The target is a cupin domain-containing protein from Bacteroidota, possibly a single domain of it.

Target sequence: MYESSRVKEGGPALHTHFDQDEMWYVLEGEFLIKVGDVIHQAKAGDTVFGPRNVPHCFAKIGKGDGRLLMTFQPAGKMEAFFQKVSEGALKTMSEAEQDKFREEHGFKRVGPPINQLKK

Starting nanobody, numbered sequentially along the chain: QVQLVESGGGSVQAGGSLRLSCAASGVTFSDFNTGWFRQAPGKQREFVAAIIWIGGGTYYADSVKGRFTITRDNAKNTMYLQMDSLKPEDTAVYYCNAASFDYSRKRHNYWGQGTQVTVSS

In silico complex, binder last:
Amino acid sequence: MYESSRVKEGGPALHTHFDQDEMWYVLEGEFLIKVGDVIHQAKAGDTVFGPRNVPHCFAKIGKGDGRLLMTFQPAGKMEAFFQKVSEGALKTMSEAEQDKFREEHGFKRVGPPINQLKK
Amino acid sequence: QVQLVESGGGSVQAGGSLRLSCAASGVTFSDFNTGWFRQAPGKQREFVAAIIWIGGGTYYADSVKGRFTITRDNAKNTMYLQMDSLKPEDTAVYYCNAASFDYSRKRHNYWGQGTQVTVSS
């Protein structure tokens, strides 16, 4: 289980999990949350579900800070992934090594961040 | 028909305690993310505490950690917020929330009517 704070803009690249469903519960602020071809505009109190094997990402929008709670069902290796990244694991890796590292933790990038998706 | 009904609000001196309840009908709370939010006059609604539908994990805003406790009684379909060591800055309308994922690209997000909590010095 993770809670993340985002600064005023941006978010992760589009990605898919092999064996975990993901769910977002927006605690503060406003977000765009893309699941497959659908983009949800979500605010405090909204929940969005991201099934495994469906590409997804999110981005903070609007003024101020945002908070959203992310959960993974089952958790799998996501806690280990976040722990290693917080310790700087990606800094010593090529892009190919980073992709392999993500796949070893159960997910892969499949596209750019939501603010670079113009469709 | 979904209803969330808050109760337990009122006026209390700083340092006091209150217990809020949110009784649900038309939904089963254990199938939802559930939480308490609050809104003070002239401010945006802010997160207070939540229980996640899977695993029942609890999460708190930093401003209330150690003072507030969220619980849920699934048999009674009721969520609670125990508020201890209350401060004047806790004065707000408190809202119960239940939210679930969108099966048909429609989000299910339910709010109660709110209950006023007033903390005087």
């Amino acid at each position: 289980m993770y809670e993340s704070s985002r600064v005023k803009e941006g978010g992760p690249a589009l990605h898919t999990h092999f064996d975990q469903d993901e769910m977002w519960y927006v605690l503060e602020g406003e977000f765009l949350i893309k699941v497959g071809d659908v983009i949800h505009q979500a605010k405090a109190g909204d929940t969005v579900f991201g099934p495994r094997n469906v590409p997804h990402c999110f981005a903070k929008i609007g003024k101020g800070d945002g908070r959203l709670l992310m959960t993974f069902q089952p958790a799998g290796k996501m806690e280990a992934f976040f722990q290693k990244v917080s310790e700087g694991a990606l800094k010593t890796m090529s892009e190919a090594e980073q992709d392999k590292f993500r796949e070893e933790h159960g997910f892969k990038r499949v596209g750019p961040p939501i603010n670079q998706l113009k469709k | 028909q979904v209803q969330l009904v808050e109760s337990g609000g009122g006026s209390v001196q700083a340092g006091g305690s209150l217990r809020l309840s949110c009784a649900a009908s038309g939904v089963t709370f254990s199938d939802f993310n559930t939480g308490w939010f609050r809104q003070a006059p002239g401010k945006q609604r802010e997160f207070v505490a939540a229980i996640i539908w899977i695993g029942g994990g609890t999460y708190y805003a930093d401003s209330v950690k150690g003072r507030f406790t969220i619980t849920r009684d699934n048999a009674k379909n009721t969520m609670y917020l125990q508020m201890d060591s209350l401060k004047p800055e806790d004065t707000a309308v408190y809202y119960c929330n239940a939210a679930s994922f969108d099966y048909s690209r429609k989000r299910h997000n339910y709010w109660g009517q709110g209950t006023q909590v007033t903390v005087s010095s």

All structures and binding outcomes here come from computation, and none has been measured.

Asn33Arg + Ala50Gly + Ile54Met ranks far worse than the starting design, which remains the reference. In the reference, CDR1 residue Asn33 lies against the target's Met23 and Tyr25 and hydrogen-bonds to its Thr47. In CDR2, Ala50 touches target Tyr25 and Ile54 touches target Gln73. The variant has no reliable binding pose. A long, charged arginine may not fit where asparagine sits, but the mutations cannot be judged separately.

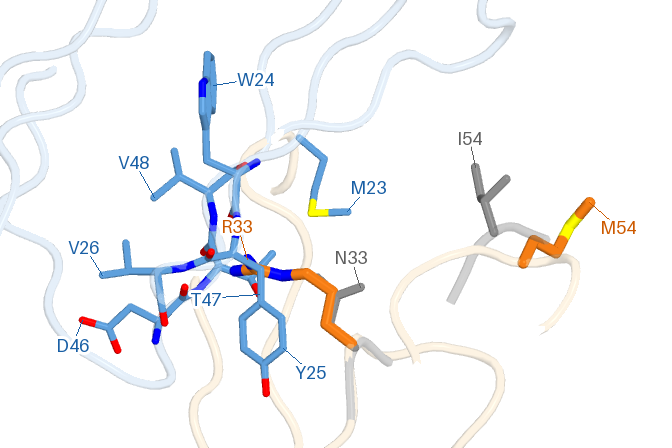
Asn33Arg and Ile54Met laid onto the reference pose near target Met23, Tyr25 and Thr47, with old side chains gray, new ones orange and target residues blue. Here and below, any dashes link polar atoms that lie close in one sampled model; the description keeps to bonds found in a majority of the models.

Asn97Leu leaves predicted binding about the same and is not kept. This CDR3 position exchanges a hydrogen bond to target Tyr25 for nonpolar contact with Tyr25 and Gly45. The binder's Thr34 backbone now bonds to Tyr25 and its Tyr59 to target Arg67, while framework Phe37 loses target Leu27. The gains and losses appear to cancel.

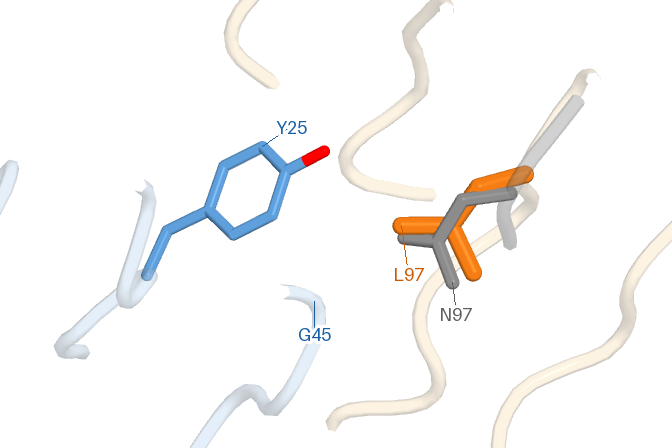
Asn97Leu with target Tyr25 and Gly45.

With Thr34Tyr + Asn97Ile, the design ranks far lower and cannot be placed on the target with confidence. Binder Thr34, in CDR1, only grazes target Tyr25 in the reference, and Asn97 hydrogen-bonds to the same residue. Since leucine is tolerated at 97, losing that bond is unlikely to be the whole cause. The bulk of tyrosine or the early branching of isoleucine could be responsible.

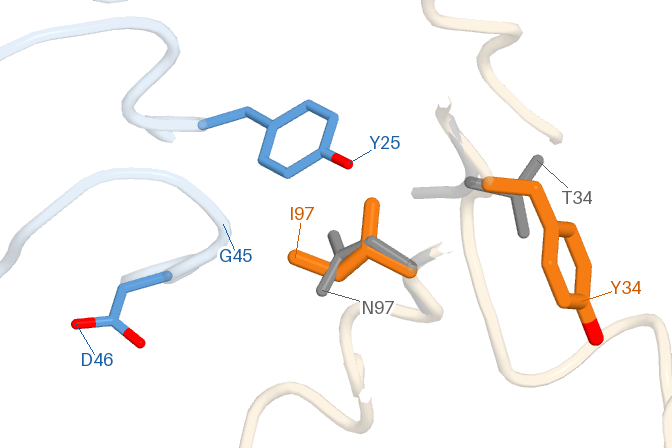
Thr34Tyr and Asn97Ile laid onto the reference pose near target Tyr25, Gly45 and Asp46.

Ala99Val + Ser100Met + Phe101Tyr is expected to hurt badly, and no dependable pose emerges. In the reference CDR3, Ala99 rests on target Tyr25, Ser100 brushes target Thr47, and Phe101 lies against target Phe49. Every replacement is larger, so crowding against these target strands is plausible, though no single mutation can be blamed.

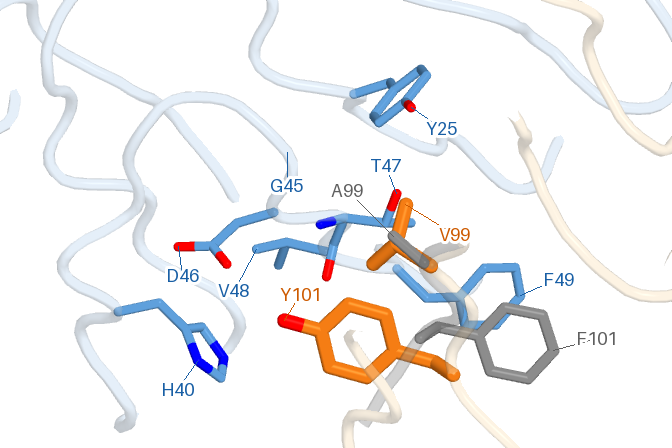
Ala99Val and Phe101Tyr laid onto the reference pose near target Tyr25, Thr47 and Phe49.

Ala99Ser + His108Tyr ranks better and becomes the reference. Binder Ser99 keeps alanine's contact with target Tyr25 and adds hydrogen bonds to the target backbone at Gly45 and Thr47, as well as to the Thr47 side chain. A hydroxyl can reach these polar groups while adding little volume. Binder position 108 has no lasting target contact as either histidine or tyrosine, so serine is the likelier source of the gain, although it is not tested alone.

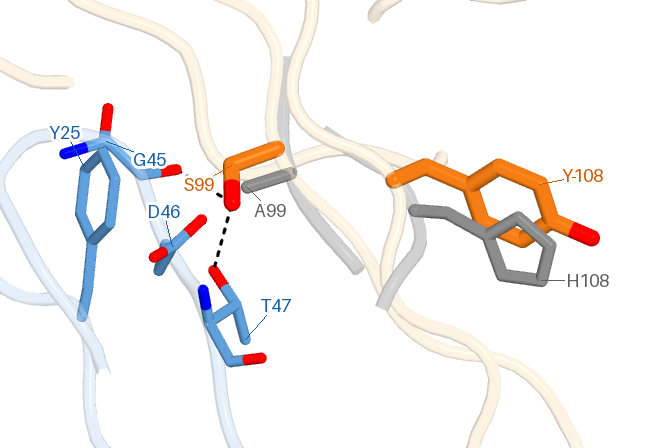
Ala99Ser and His108Tyr with target Tyr25, Gly45, Asp46 and Thr47.

Predicted binding is stronger with Phe101Met, which is carried forward. The binder's phenylalanine lies on target Thr47 and Phe49, whereas methionine reaches His40, Val48 and Phe49. Its flexible chain may follow this surface better than a rigid ring. Binder Phe37 also picks up target Tyr25 and Gly45, and Ala50 picks up Tyr25. In exchange, binder Phe47 leaves target Glu28, and Ser99 loses its contact with Tyr25 and its bond to the Thr47 backbone.

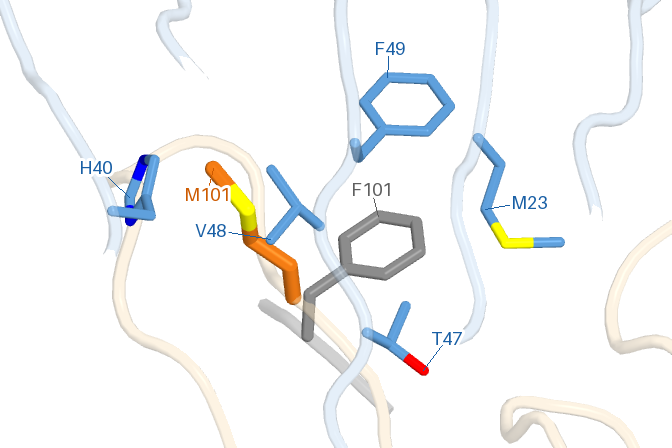
Phe101Met with target His40, Thr47, Val48 and Phe49.

Ser99Tyr ranks far worse, with no credible pose, so serine stays. In the reference, binder Ser99 sits against target Asp46 and hydrogen-bonds to Thr47 and the Gly45 backbone. Tyrosine also has a hydroxyl, but carries it at the far end of a large ring. As the only mutation here, it suggests that the site has little room to spare.

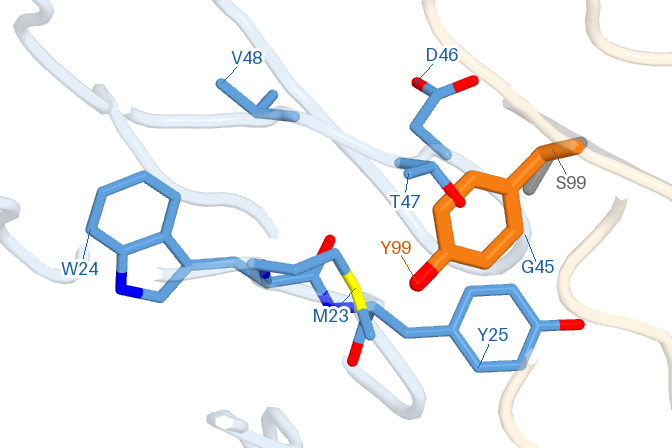
Ser99Tyr laid onto the reference pose near target Tyr25, Gly45, Asp46 and Thr47.

Met101Phe + Asn109Val makes no clear difference to the ranking, and the reference is unchanged. Binder Phe101 returns to target Thr47 and Phe49, giving up His40 and Val48. Further along CDR3, Val109 rests against target Asp46, to which asparagine donates a hydrogen bond. Binder Asn97 gains a bond to the target's Gly45 backbone, while binder Trp53 loses target Met23 and Thr47. Methionine ranks above phenylalanine on its own, so valine may be making up for the reversal.

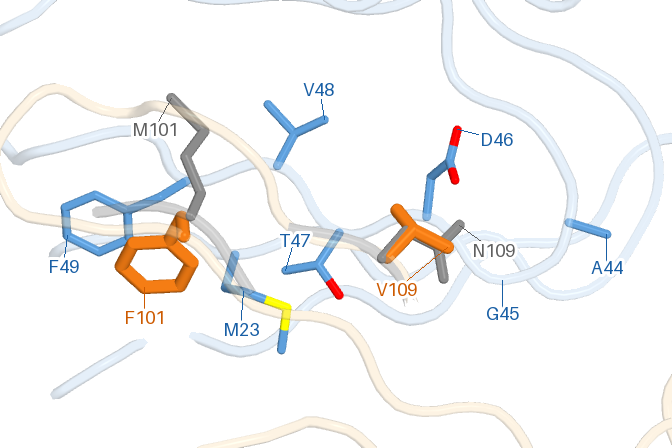
Met101Phe and Asn109Val with target Asp46, Thr47, Val48 and Phe49.

Arg105Glu ranks level with the reference and is not adopted. In CDR3, Arg105 hydrogen-bonds to the backbone of target Val35 and lies against Val38. Glutamate only skims these residues and His40, while binder Asn109 gains a bond to the target's Gly45 backbone. That a charge reversal matters so little suggests the arginine's contacts are peripheral.

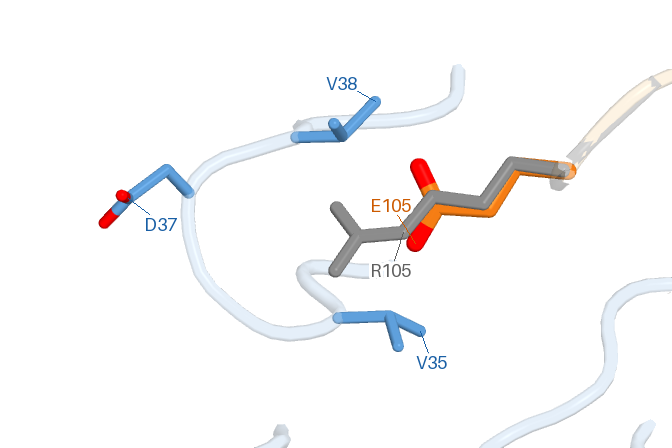
Arg105Glu with target Val35, Asp37 and Val38.

Predicted binding is essentially unchanged by Ile52Leu + Ile54Met, so this pair is also set aside. Binder Leu52 retains target Leu69 and extends to Met23 and Tyr25, but Met54 scarcely reaches target Gln73, which isoleucine contacts. Nearby, binder Tyr59 loses its hydrogen bond to target Ser4 and its contacts with Ser4 and Leu27. The wider hydrophobic contact at 52 may be offset by these losses elsewhere in CDR2.

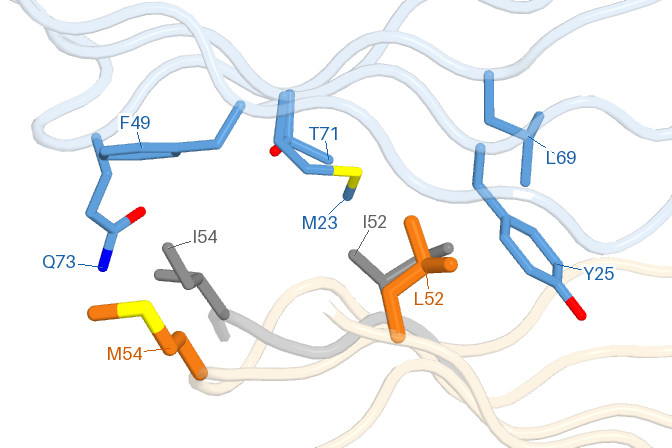
Ile52Leu and Ile54Met with target Met23, Tyr25, Leu69 and Gln73.

Thr58Asp + Asn97Asp + Ser99Asp ranks much lower and yields no trustworthy pose. In the reference, binder Thr58 bonds through its backbone to target Tyr2, Asn97 bonds to Tyr25, and Ser99 bonds to Gly45 and Thr47. Aspartate normally cannot donate a side-chain hydrogen bond, and at 97 and 99 it would bring negative charge near target Asp46 and backbone carbonyls. Repulsion and the cost of burying charge are likely contributors.

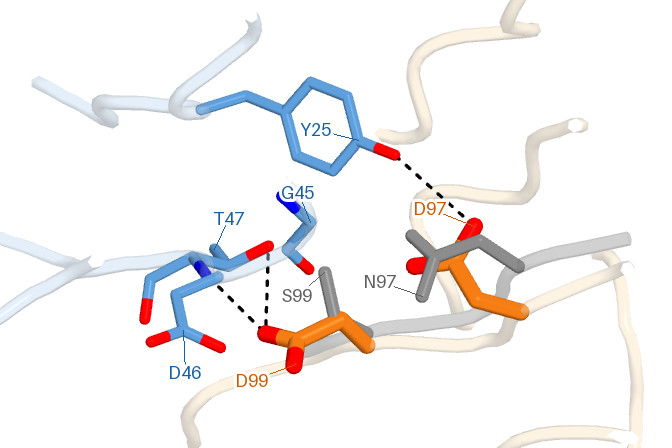
Asn97Asp and Ser99Asp with target Tyr25, Gly45, Asp46 and Thr47.

For Asn33Arg + Arg105Trp + Arg107Asn, predicted binding is far weaker and the pose is undetermined. Besides replacing binder Asn33 and the apparently peripheral Arg105, the variant removes CDR3 residue Arg107. That arginine forms a salt bridge with target Asp46 and hydrogen-bonds to His40 and the Gln41 backbone. Asparagine has neither its charge nor its reach. However, Asn33Arg is shared with an earlier variant that ranks far worse, so the cost of losing Arg107 remains uncertain.

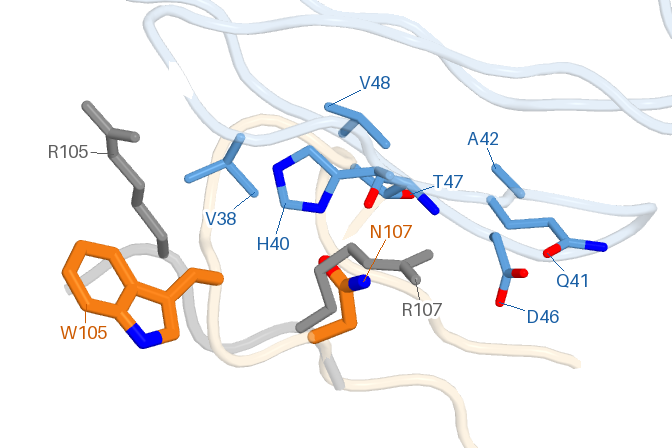
Arg105Trp and Arg107Asn laid onto the reference pose near target Val38, His40, Gln41 and Asp46.

Ser99Leu + Asn109Lys ranks far below the reference, without a convincing pose. Leucine cannot reproduce the side-chain bonds from binder Ser99 to target Gly45 and Thr47, and it needs more space. Lysine replaces the asparagine that bonds to target Asp46 and could in principle pair with that acid, but no such benefit is evident. The result fits a size limit at 99, though lysine may contribute.

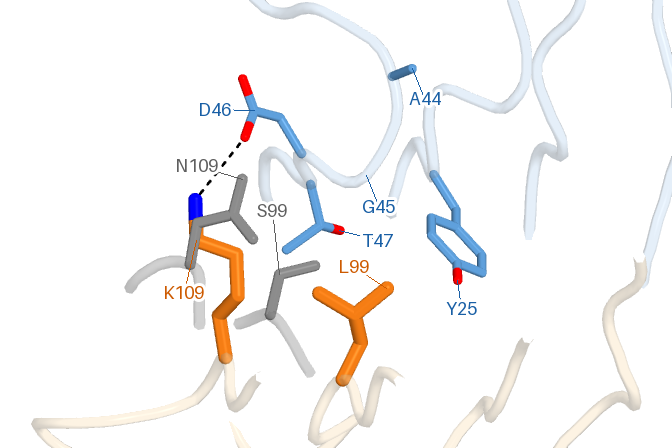
Ser99Leu and Asn109Lys with target Tyr25, Gly45, Asp46 and Thr47.

Asn33Leu + Met101Ile + Arg105Ala is expected to hurt and is dropped. Binder Leu33 still touches target Met23 and Tyr25 but cannot hydrogen-bond to Thr47. Ile101 contacts target Met23 in place of His40, Val48 and Phe49, and Ala105 makes no consistent contact. Binder Trp53 also loses target Met23, Thr47 and Phe49. New contacts from binder Tyr103 to target Phe49 and from Arg107 to Val48 apparently do not compensate.

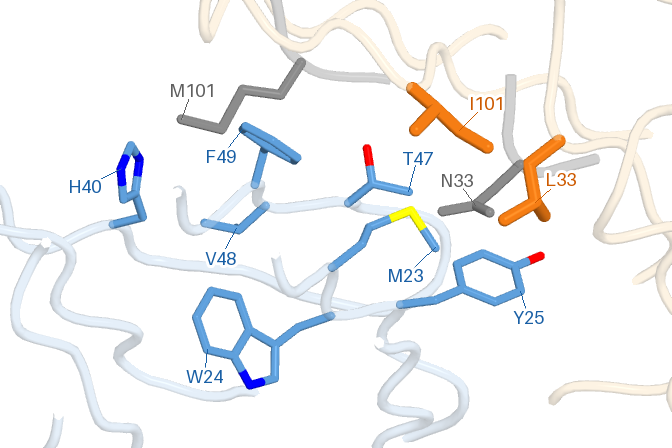
Asn33Leu and Met101Ile with target Met23, Tyr25, Thr47 and Phe49.

Ile52Leu + Tyr103Ser + Asn109Val ranks higher, and all three mutations enter the reference. Binder Leu52 adds target Tyr2 to its contact with Leu69, and Val109 again rests on target Asp46. Position 103 in CDR3 has no persistent target contact before or after. Binder Asn97 and Ser99 gain bonds to the target backbone at Gly45 and Thr47 respectively, while Met101 loses target His40 and Arg105 loses Val38. CDR3 may be seated better, but the credit cannot be divided: Leu52 and Val109 each appear in earlier combinations that leave the ranking level.

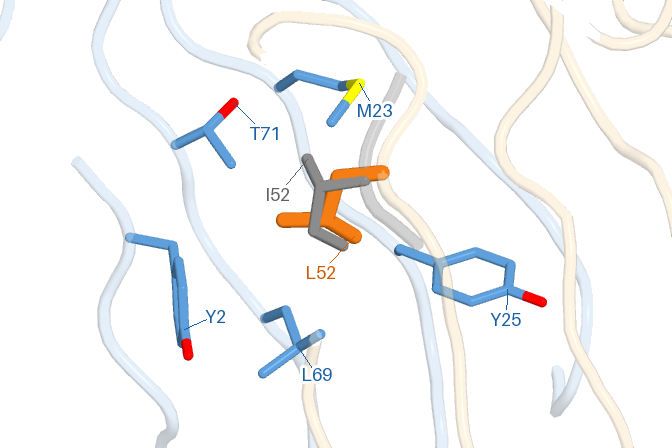
Ile52Leu with target Tyr2, Met23, Tyr25 and Leu69.

Asn33Trp makes predicted binding much weaker and is not retained. The binder's tryptophan keeps target Met23 and Tyr25 and reaches Leu69 and Thr71, but the hydrogen bond to Thr47 disappears. Binder Leu52 loses target Leu69, and Trp53 loses target Thr47 and Phe49. The large ring seems to gain its contacts by displacing its neighbors.

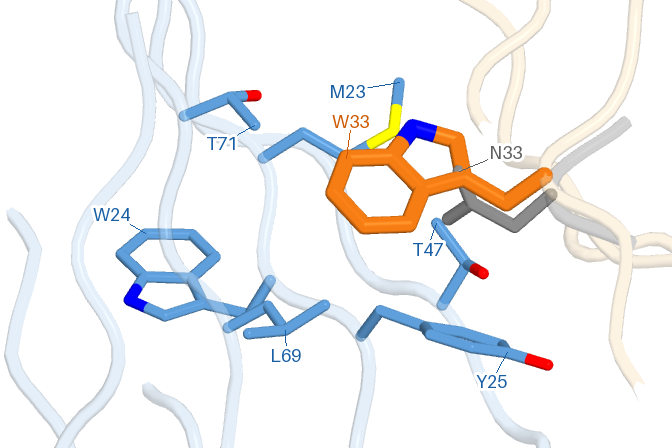
Asn33Trp with target Met23, Tyr25, Thr47, Leu69 and Thr71.

The best design carries Ile52Leu + Ala99Ser + Phe101Met + Tyr103Ser + His108Tyr + Asn109Val. It ranks far better than the start, and its predicted interface is moderately confident.

Final sequence: QVQLVESGGGSVQAGGSLRLSCAASGVTFSDFNTGWFRQAPGKQREFVAAILWIGGGTYYADSVKGRFTITRDNAKNTMYLQMDSLKPEDTAVYYCNASSMDSSRKRYVYWGQGTQVTVSS

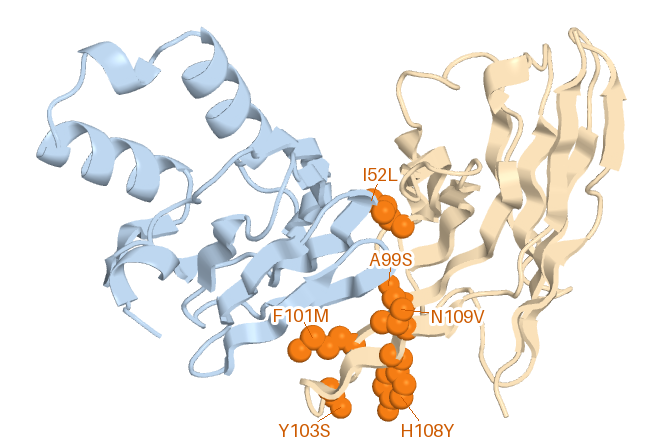
The final complex, with the target pale blue, the binder pale orange and side chains that differ from the start as orange spheres.

The predictions favor a binder that meets the target's Gly45 to Thr47 stretch with compact polar side chains. Serine at binder position 99 bonds to both backbone and side chain there, and asparagine at 33 bonds to Thr47 while touching Met23 and Tyr25. Binder Arg107 supplies a salt bridge to target Asp46, although its importance is not isolated. Position 109 accepts asparagine or valine against the same aspartate, and position 97 accepts asparagine or leucine against target Tyr25.

Around this polar center, the predictions favor hydrophobic cover: methionine at binder position 101 for target Val48 and Phe49, and leucine or isoleucine at 52 for target Leu69. In the final model, binder Trp53 and Ile54 cover target Met23 and Phe49, Tyr59 spans target Tyr2, Ser4, Leu27, Arg67 and Leu69, and framework Phe37, Phe47 and Trp111 line the patch formed by target Tyr25, Leu27 and Gly45. Binder position 105 appears less demanding.

The main thing to avoid is extra bulk at binder positions 33 and 99. Every variant that replaces Asn33 or puts anything larger than serine at 99 ranks lower, and tryptophan at 33 and tyrosine at 99 each do so alone. Clustering acidic side chains near target Asp46 also looks unfavorable, as does adding contacts at the expense of neighbors that already fit.